Interviewer: The binder covers a mostly helical patch on a hemerythrin from Nocardioides sp. Root122, along with part of a loop near the target's N-terminus.

The target sequence is: MCHYCGCRQIPLIRDYIAEHELALALGARALEEAGRGALVDAQATVAEMRAELVRHWQGEEEGVFALMRTDELYREHIDPLIAEHRELDALLARLDMTSAADRTRLREEVEELKVHISKEEDGLFPVTLVEFNGPEWDAAIAAWERAHPGRTISVD

The starting 67-residue minibinder is: MLFIPIRILGEIFLKMVSKGNFSPEAELNYKVLERIAKESKDPRIKELVKEILSEAEEKIYEYVKRR

The two are predicted to dock like this:
């Protein structure tokens, strides 16, 4: 997967990206499990995917997104992303992997998630490098840590 | 000092346009770079952004010409 390397190793951004990769991996695992008939396992994997994404979205929305959306330029890009978070959350909450239609819908949503992630990783995340000062990084990291109780962002 | 972050953003933008990626993300990166150059009072920052945008114009031209 071709990612622009500049900001991907920066603390917090690195951690958001790892969460993106985990969410996609869980989606792919749920589809694989469903494809071989392991529908109970697939349902559990969807639940895990949703739980990880809820924590991830909270960290983004209370941190980087909240800080950046005070600027109208960024708000135009951020508010649609938040709407996409709400749509996927609602889908994952009601997804029934015993339904063939729902399995097809999950496959489609995993592809949509890749597009959503690109908007963040190729657009907004690189912009944080030029927009955020020390206190803004501290506030965004604190939001991530509130969303992930018991975990801290390594800055080394 | 914003030199390193601006170079990183600029490289991301240049890679996008060199591949024909003119998405809203590329437009965002362009608008951010343009605003930095407009608002900065540091002539070194203005020149850095000017160099990035000039290189981007060349890559866009080369991409369009090859089609």
């Amino acid at each position: 997967m071709c990612h622009y390397c500049g900001c991907r190793q920066i603390p917090l951004i690195r951690d958001y990206i790892a969460e993106h990769e985990l969410a996609l991996a869980l989606g792919a695992r749920a589809l694989e499990e469903a494809g071989r008939g392991a529908l109970v396992d697939a349902q559990a994997t969807v639940a895990e995917m949703r739980a990880e994404l809820v924590r991830h979205w909270q960290g983004e929305e209370e941190g980087v997104f909240a800080l950046m959306r005070t600027d109208e330029l960024y708000r135009e890009h951020i508010d649609p992303l938040i709407a996409e978070h709400r749509e996927l959350d609602a889908l994952l909450a009601r997804l029934d992997m015993t339904s063939a239609a729902d399995r097809t819908r999950l496959r489609e949503e995993v592809e949509e998630l890749k597009v959503h992630i690109s908007k963040e990783e190729d657009g907004l995340f690189p912009v944080t490098l030029v927009e955020f000062n020390g206190p803004e990084w501290d506030a965004a990291i604190a939001a991530w840590e509130r969303a992930h109780p018991g975990r801290t962002i390594s800055v080394d | 000092m914003l030199f390193i972050p601006i170079r990183i953003l600029g490289e991301i933008f240049l890679k996008m346009v060199s591949k024909g990626n003119f998405s809203p993300e590329a437009e965002l990166n362009y608008k951010v770079l343009e605003r930095i150059a407009k608002e900065s009072k540091d002539p070194r920052i203005k020149e850095l952004v000017k160099e990035i945008l000039s290189e981007a114009e060349e890559k866009i031209y080369e991409y369009v010409k090859r089609r």

How do they fit together?

Designer: The binder's first helix lies against target P126, L129, V130 and the N-terminal loop. Its second helix reaches L73, Y74, H77 and V127, with charged D71 and E131 nearby. All structures and binding effects here come from computation, not experiment. Each design is compared with the reference, the best one so far.

Interviewer: In the first helix, I12 touches target Y4 and P126. What does I12Y do?

Designer: It is predicted to improve binding and becomes the reference. The tyrosine rests on target D122 and P126, binder L28 gains target L124, and the binder's contacts with Y4 disappear. The helices may settle into a better fit.

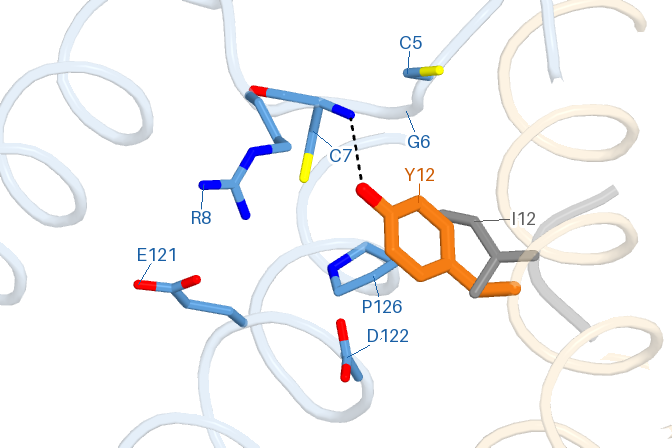
I12Y, with the old side chain gray, the new one orange and target residues, including D122 and P126, blue. These views use one predicted model apiece and draw its polar contacts as dashes; the text goes by what most predictions agree on, which may be fewer bonds.

Interviewer: In the second helix, P24 grazes target H77, while L28 nestles among L73, Y74, H77, L124 and V127. What about P24A+L28T?

Designer: That pair is expected to hurt. A24 makes no lasting contact, T28 keeps only H77, and the binder shifts. A small polar threonine probably suits this largely hydrophobic pocket poorly, though the effects can't be separated.

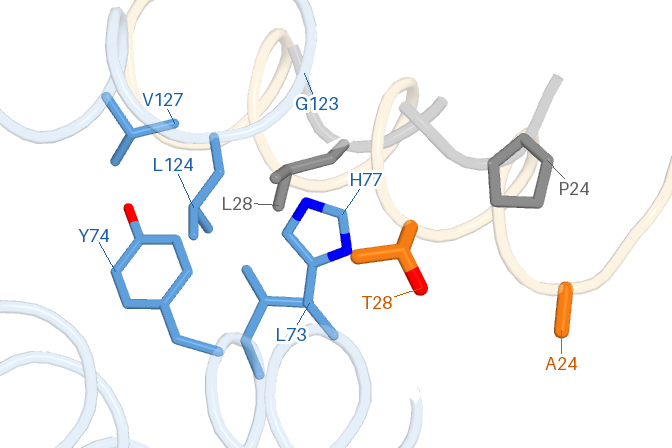
P24A+L28T, with target L73, Y74, H77 and V127.

Interviewer: I8G+L28I changes that same leucine and also I8, which lies against target G6 and L129. How does it fare?

Designer: It is predicted to impair binding severely. G8 loses its hold, I28 reaches only target E76 and H77, and the binder moves. Glycine removes a side chain and can loosen a helix, while isoleucine branches closer to the backbone than leucine. Either could be responsible.

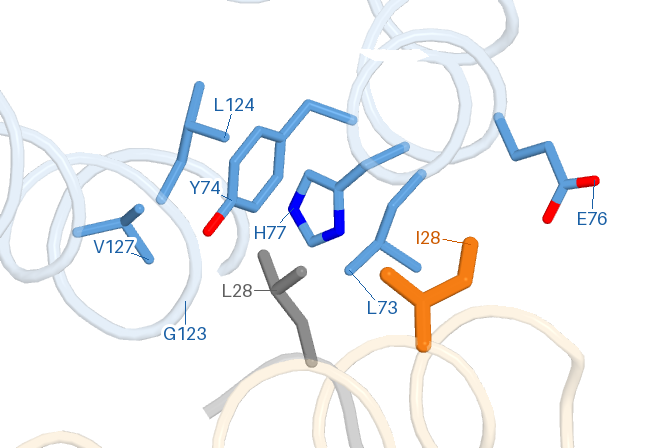
L28I, with target L73, Y74, E76 and H77.

Interviewer: Near the binder's N-terminus, L2 just brushes target V130. What happens with L2F?

Designer: Predicted binding is about the same. The phenylalanine finds no stable partner, so this position seems peripheral.

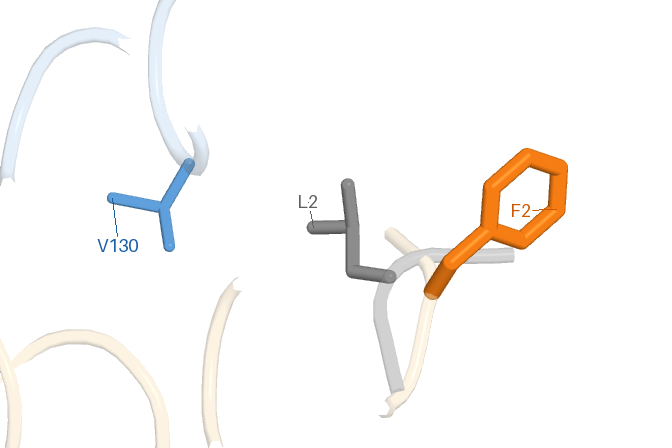
L2F, with target V130.

Interviewer: Y12 rests on target D122 and P126. What does Y12N do?

Designer: It is expected to make little difference, and the tyrosine stays. Asparagine keeps P126 and hydrogen-bonds to the D122 backbone, while binder N29 moves its own bond from there to target G123. A polar contact may compensate for the missing ring.

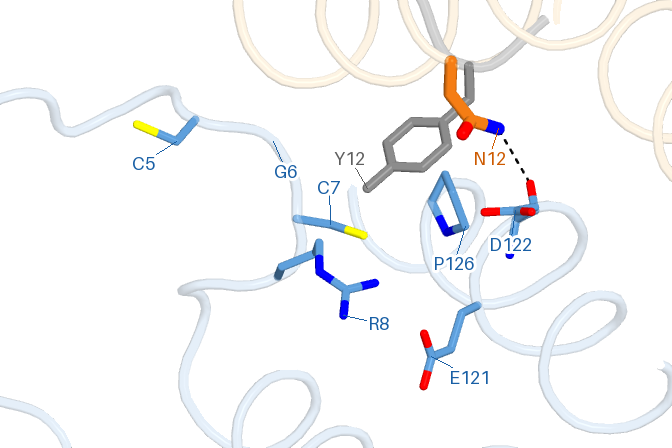
Y12N, with target D122 and P126.

Interviewer: Y12E+R35A replaces that tyrosine along with R35, which forms salt bridges with target D71 and E131 and a hydrogen bond with Y74. What follows?

Designer: The combination is expected to hurt badly, and the binder can't be placed reliably. Glutamate would bring negative charge near target D122, and alanine can't make the arginine's bonds. Both are plausible causes, and neither is isolated.

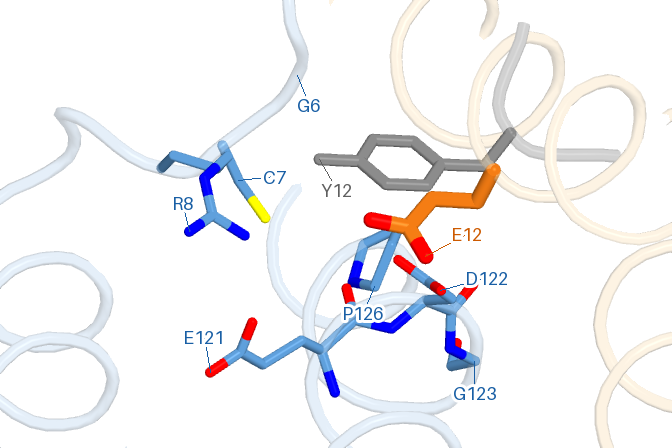
Y12E, with the variant overlaid on the reference pose near target E121, D122 and P126.

Interviewer: I6 and P24 make glancing contact with target V130 and H77, respectively. How about I6R+P24F?

Designer: Together they are predicted to impair binding. R6 lies against V130 and F24 reaches target H77, L81 and K119, but binder L28 loses target L73. The added bulk may disturb the leucine's fit, so new contacts need not be gains.

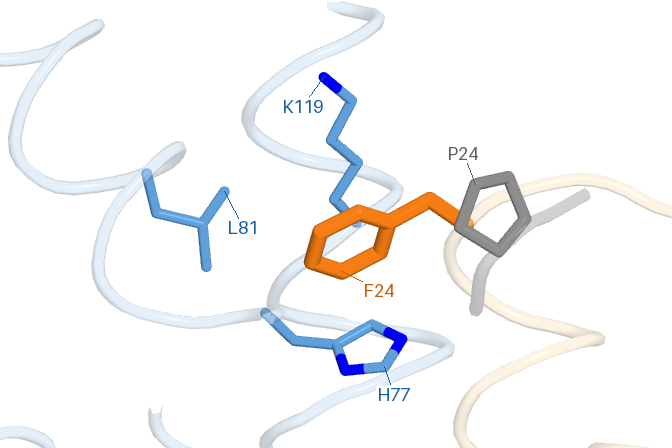
P24F, with target H77, L81 and K119.

Interviewer: What if Y12, against target D122 and P126, is replaced in Y12V?

Designer: No real change in binding is predicted. Valine keeps P126 and lets go of D122. The ring is evidently dispensable, and the contacts don't explain why valine matches tyrosine when the similar isoleucine falls short.

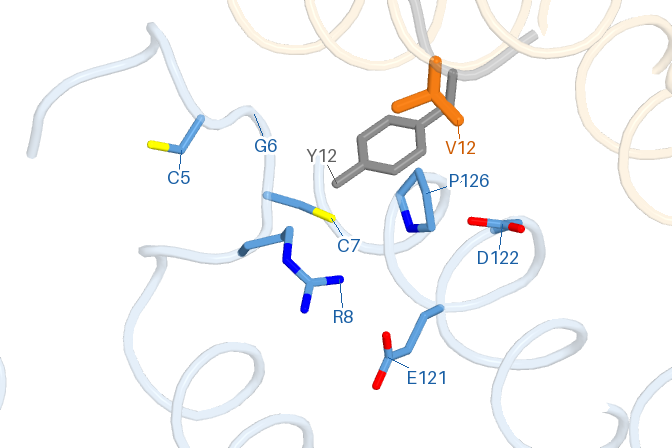
Y12V, with target D122 and P126.

Interviewer: P5, early in the first helix, touches target L129 and V130. What does P5A do?

Designer: It is expected neither to help nor to hurt. Alanine touches the same residues, suggesting that a small nonpolar side chain is enough.

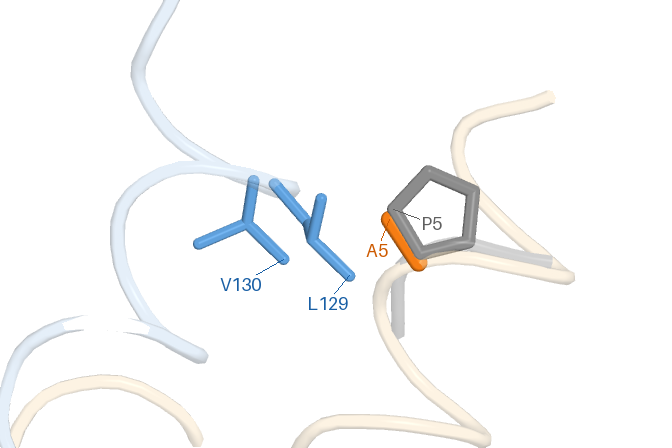
P5A, with target L129 and V130.

Interviewer: A turn further along, L9 sits against target P126, V127 and V130. And L9P?

Designer: The prediction is a large loss of binding. Proline has no lasting target contact, and the binder adopts another pose. The replacement removes a hydrophobic anchor and probably distorts the helix, since proline can't donate a backbone hydrogen bond.

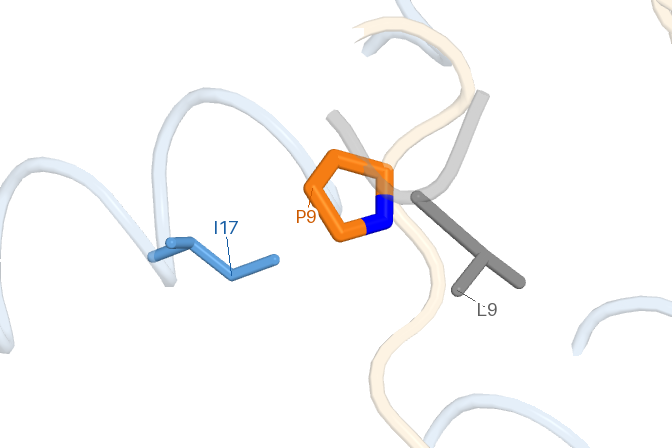
L9P, with the old binder overlaid on the new pose near target I17.

Interviewer: Y12V+L28Y alters both the tyrosine by target D122 and P126 and the leucine in the pocket around Y74 and H77. What is the result?

Designer: It is expected to hurt greatly. Y28 keeps target L73, Y74 and H77 and hydrogen-bonds to the G123 backbone, but loses L124 and V127. The binder shifts, leaving V12 on D122. Since Y12V alone is neutral, L28Y is the likely cause, perhaps because its ring is too large.

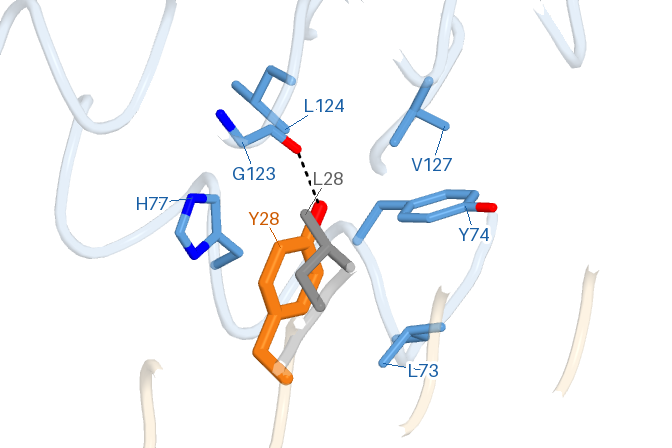
L28Y, with target L73, Y74, H77 and G123.

Interviewer: What does L28A alone do to that leucine's grip on target L73, Y74, H77, L124 and V127?

Designer: It is predicted to impair binding sharply, with no trustworthy pose emerging. A methyl group presumably leaves the pocket unfilled, which points to L28 as a main anchor.

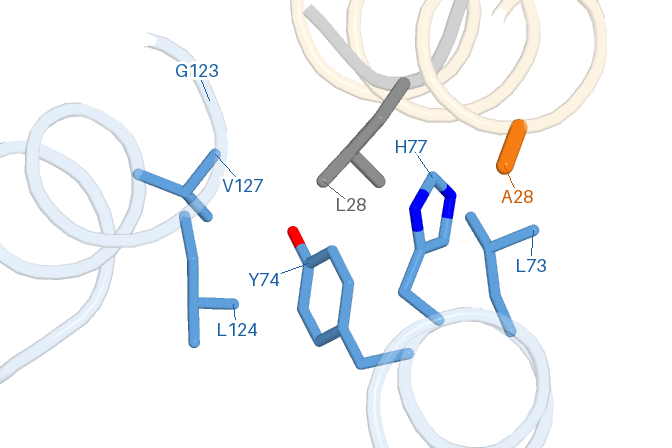
L28A, with target L73, Y74, H77, L124 and V127.

Interviewer: K31, in the second helix, touches target L73, while R67 at the C-terminus has no regular partner. How does K31R+R67Q fare?

Designer: This design is predicted to improve binding, and both replacements enter the reference. R31 keeps L73 and adds a salt bridge to target E76, and binder M16 now meets target D122. Q67 stays off the interface. Arginine's longer reach is a plausible explanation, but neither replacement appears alone.

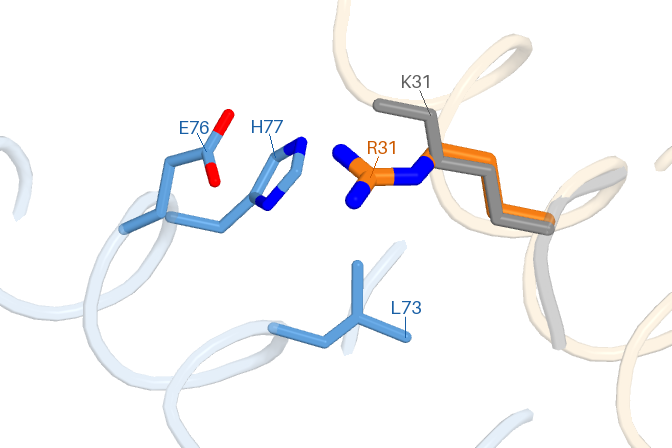
K31R, with target L73, E76 and H77.

Interviewer: Back at L9, against target P126, V127 and V130, what about L9I?

Designer: It is expected to hurt a great deal. Isoleucine keeps P126 and V127 but loses V130, and as the binder slides, its I8 leaves target G6 and L129. The two side chains are isomers, so shape seems to matter as well as hydrophobicity.

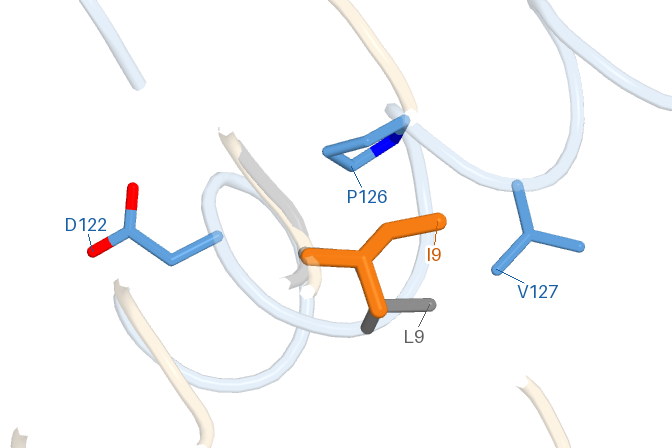
L9I, with the old binder overlaid on the new pose near target D122, P126 and V127.

Interviewer: I6 only skims target V130. What does I6V change?

Designer: Predicted binding holds roughly level. Valine skims V130 too, so the missing carbon probably contributes little. Binder Y12 loses a hydrogen bond to the target's C7 backbone at no apparent cost.

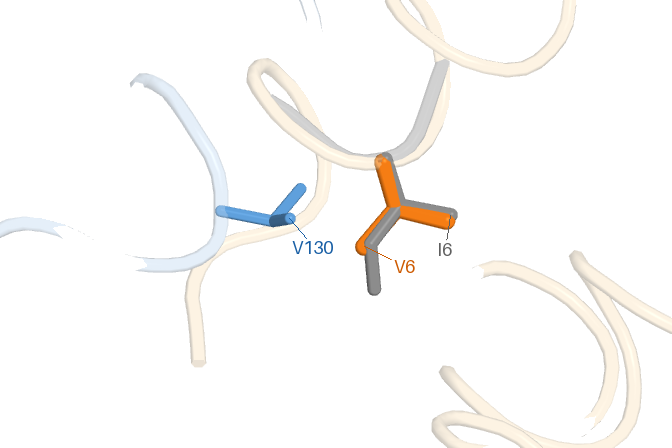
I6V, with target V130.

Interviewer: L9D+E25Q replaces the leucine on target P126, V127 and V130, and a second-helix glutamate touching target K119. What happens?

Designer: The pair is predicted to impair binding heavily. Neither new residue holds the target, and the binder sits differently. Aspartate on a hydrophobic patch is the likelier problem, given the other results at position 9, but E25Q may contribute.

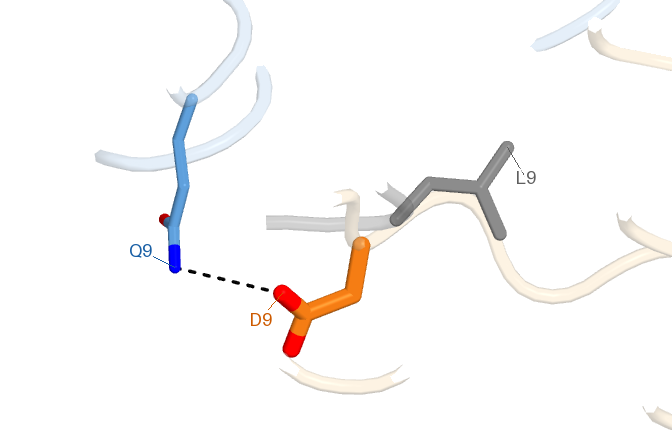
L9D, with the old binder overlaid on the new pose near target Q9.

Interviewer: R35 pairs with target D71 and E131 and hydrogen-bonds to Y74. What about R35K?

Designer: Lysine is expected to hurt. It keeps the salt bridges but loses the bond to Y74. Charge alone seems insufficient, as arginine's broad guanidinium group can serve more partners at once.

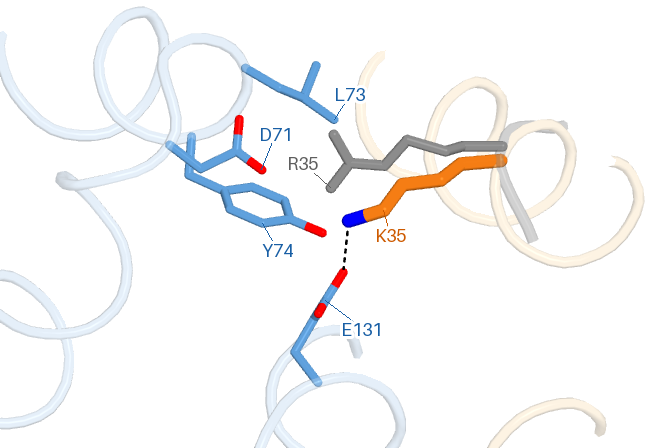
R35K, with target D71, Y74 and E131.

Interviewer: A37, in the second helix, has no lasting contact with the target. What does A37L do?

Designer: It is expected to help, and it joins the reference. L37 also stays clear of the target. Elsewhere, binder E25 gains target S118 and nears the like-charged D122, while L9 loses target V127 and I36 loses V130. These contacts don't explain the gain, though better packing within the binder might.

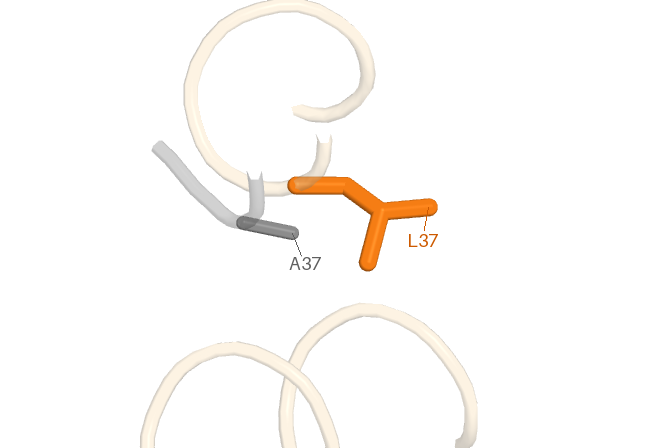
A37L, with no target residue close enough to be drawn.

Interviewer: E11, in the first helix, lightly touches target H3. And E11S?

Designer: Binding is predicted to be essentially unchanged, so the reference stands. Serine gives up that contact, which apparently matters little.

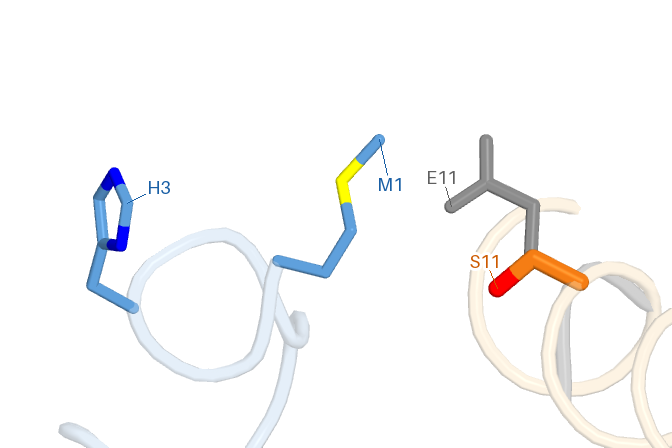
E11S, with target M1 and H3.

Interviewer: Which design is best overall?

Designer: The one carrying I12Y+K31R+A37L+R67Q. It is predicted to bind far better than the start, and its interface is modelled with confidence.

Its sequence is: MLFIPIRILGEYFLKMVSKGNFSPEAELNYRVLERILKESKDPRIKELVKEILSEAEEKIYEYVKRQ

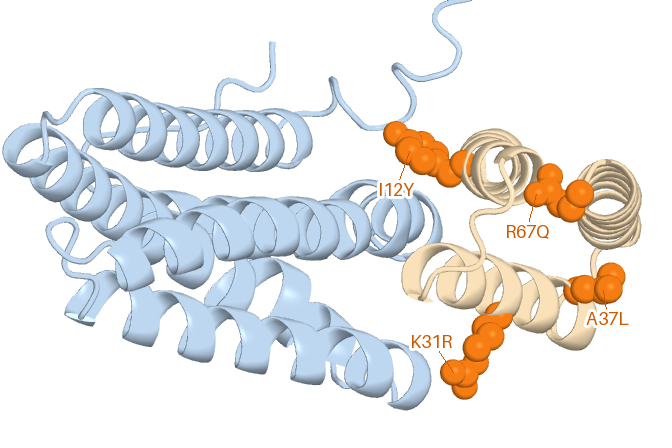
The whole final complex, with the target pale blue, the binder pale orange and the side chains of I12Y+K31R+A37L+R67Q as orange spheres.

Interviewer: So what does this target want from a binder?

Designer: The predictions favor two leucine anchors: L9 against target P126 and V130, and L28 in the pocket formed by L73, Y74, H77, L124 and V127. Binder P5, I8 and V32 add nonpolar contact around them. At the acidic rim, the predictions favor arginine at 35, reaching target D71, E131 and Y74, and probably at 31, reaching E76. Position 12 accepts tyrosine, asparagine or valine beside target P126, and leucine at 37 appears to help indirectly. Positions 2, 5, 6 and 11 tolerate the single replacements tried.

They disfavor shrinking, enlarging or reshaping either anchor, putting proline at 9, and substituting lysine at 35. Acidic residues at 9 or 12 and glycine at 8 also look risky, though that evidence comes only from paired replacements.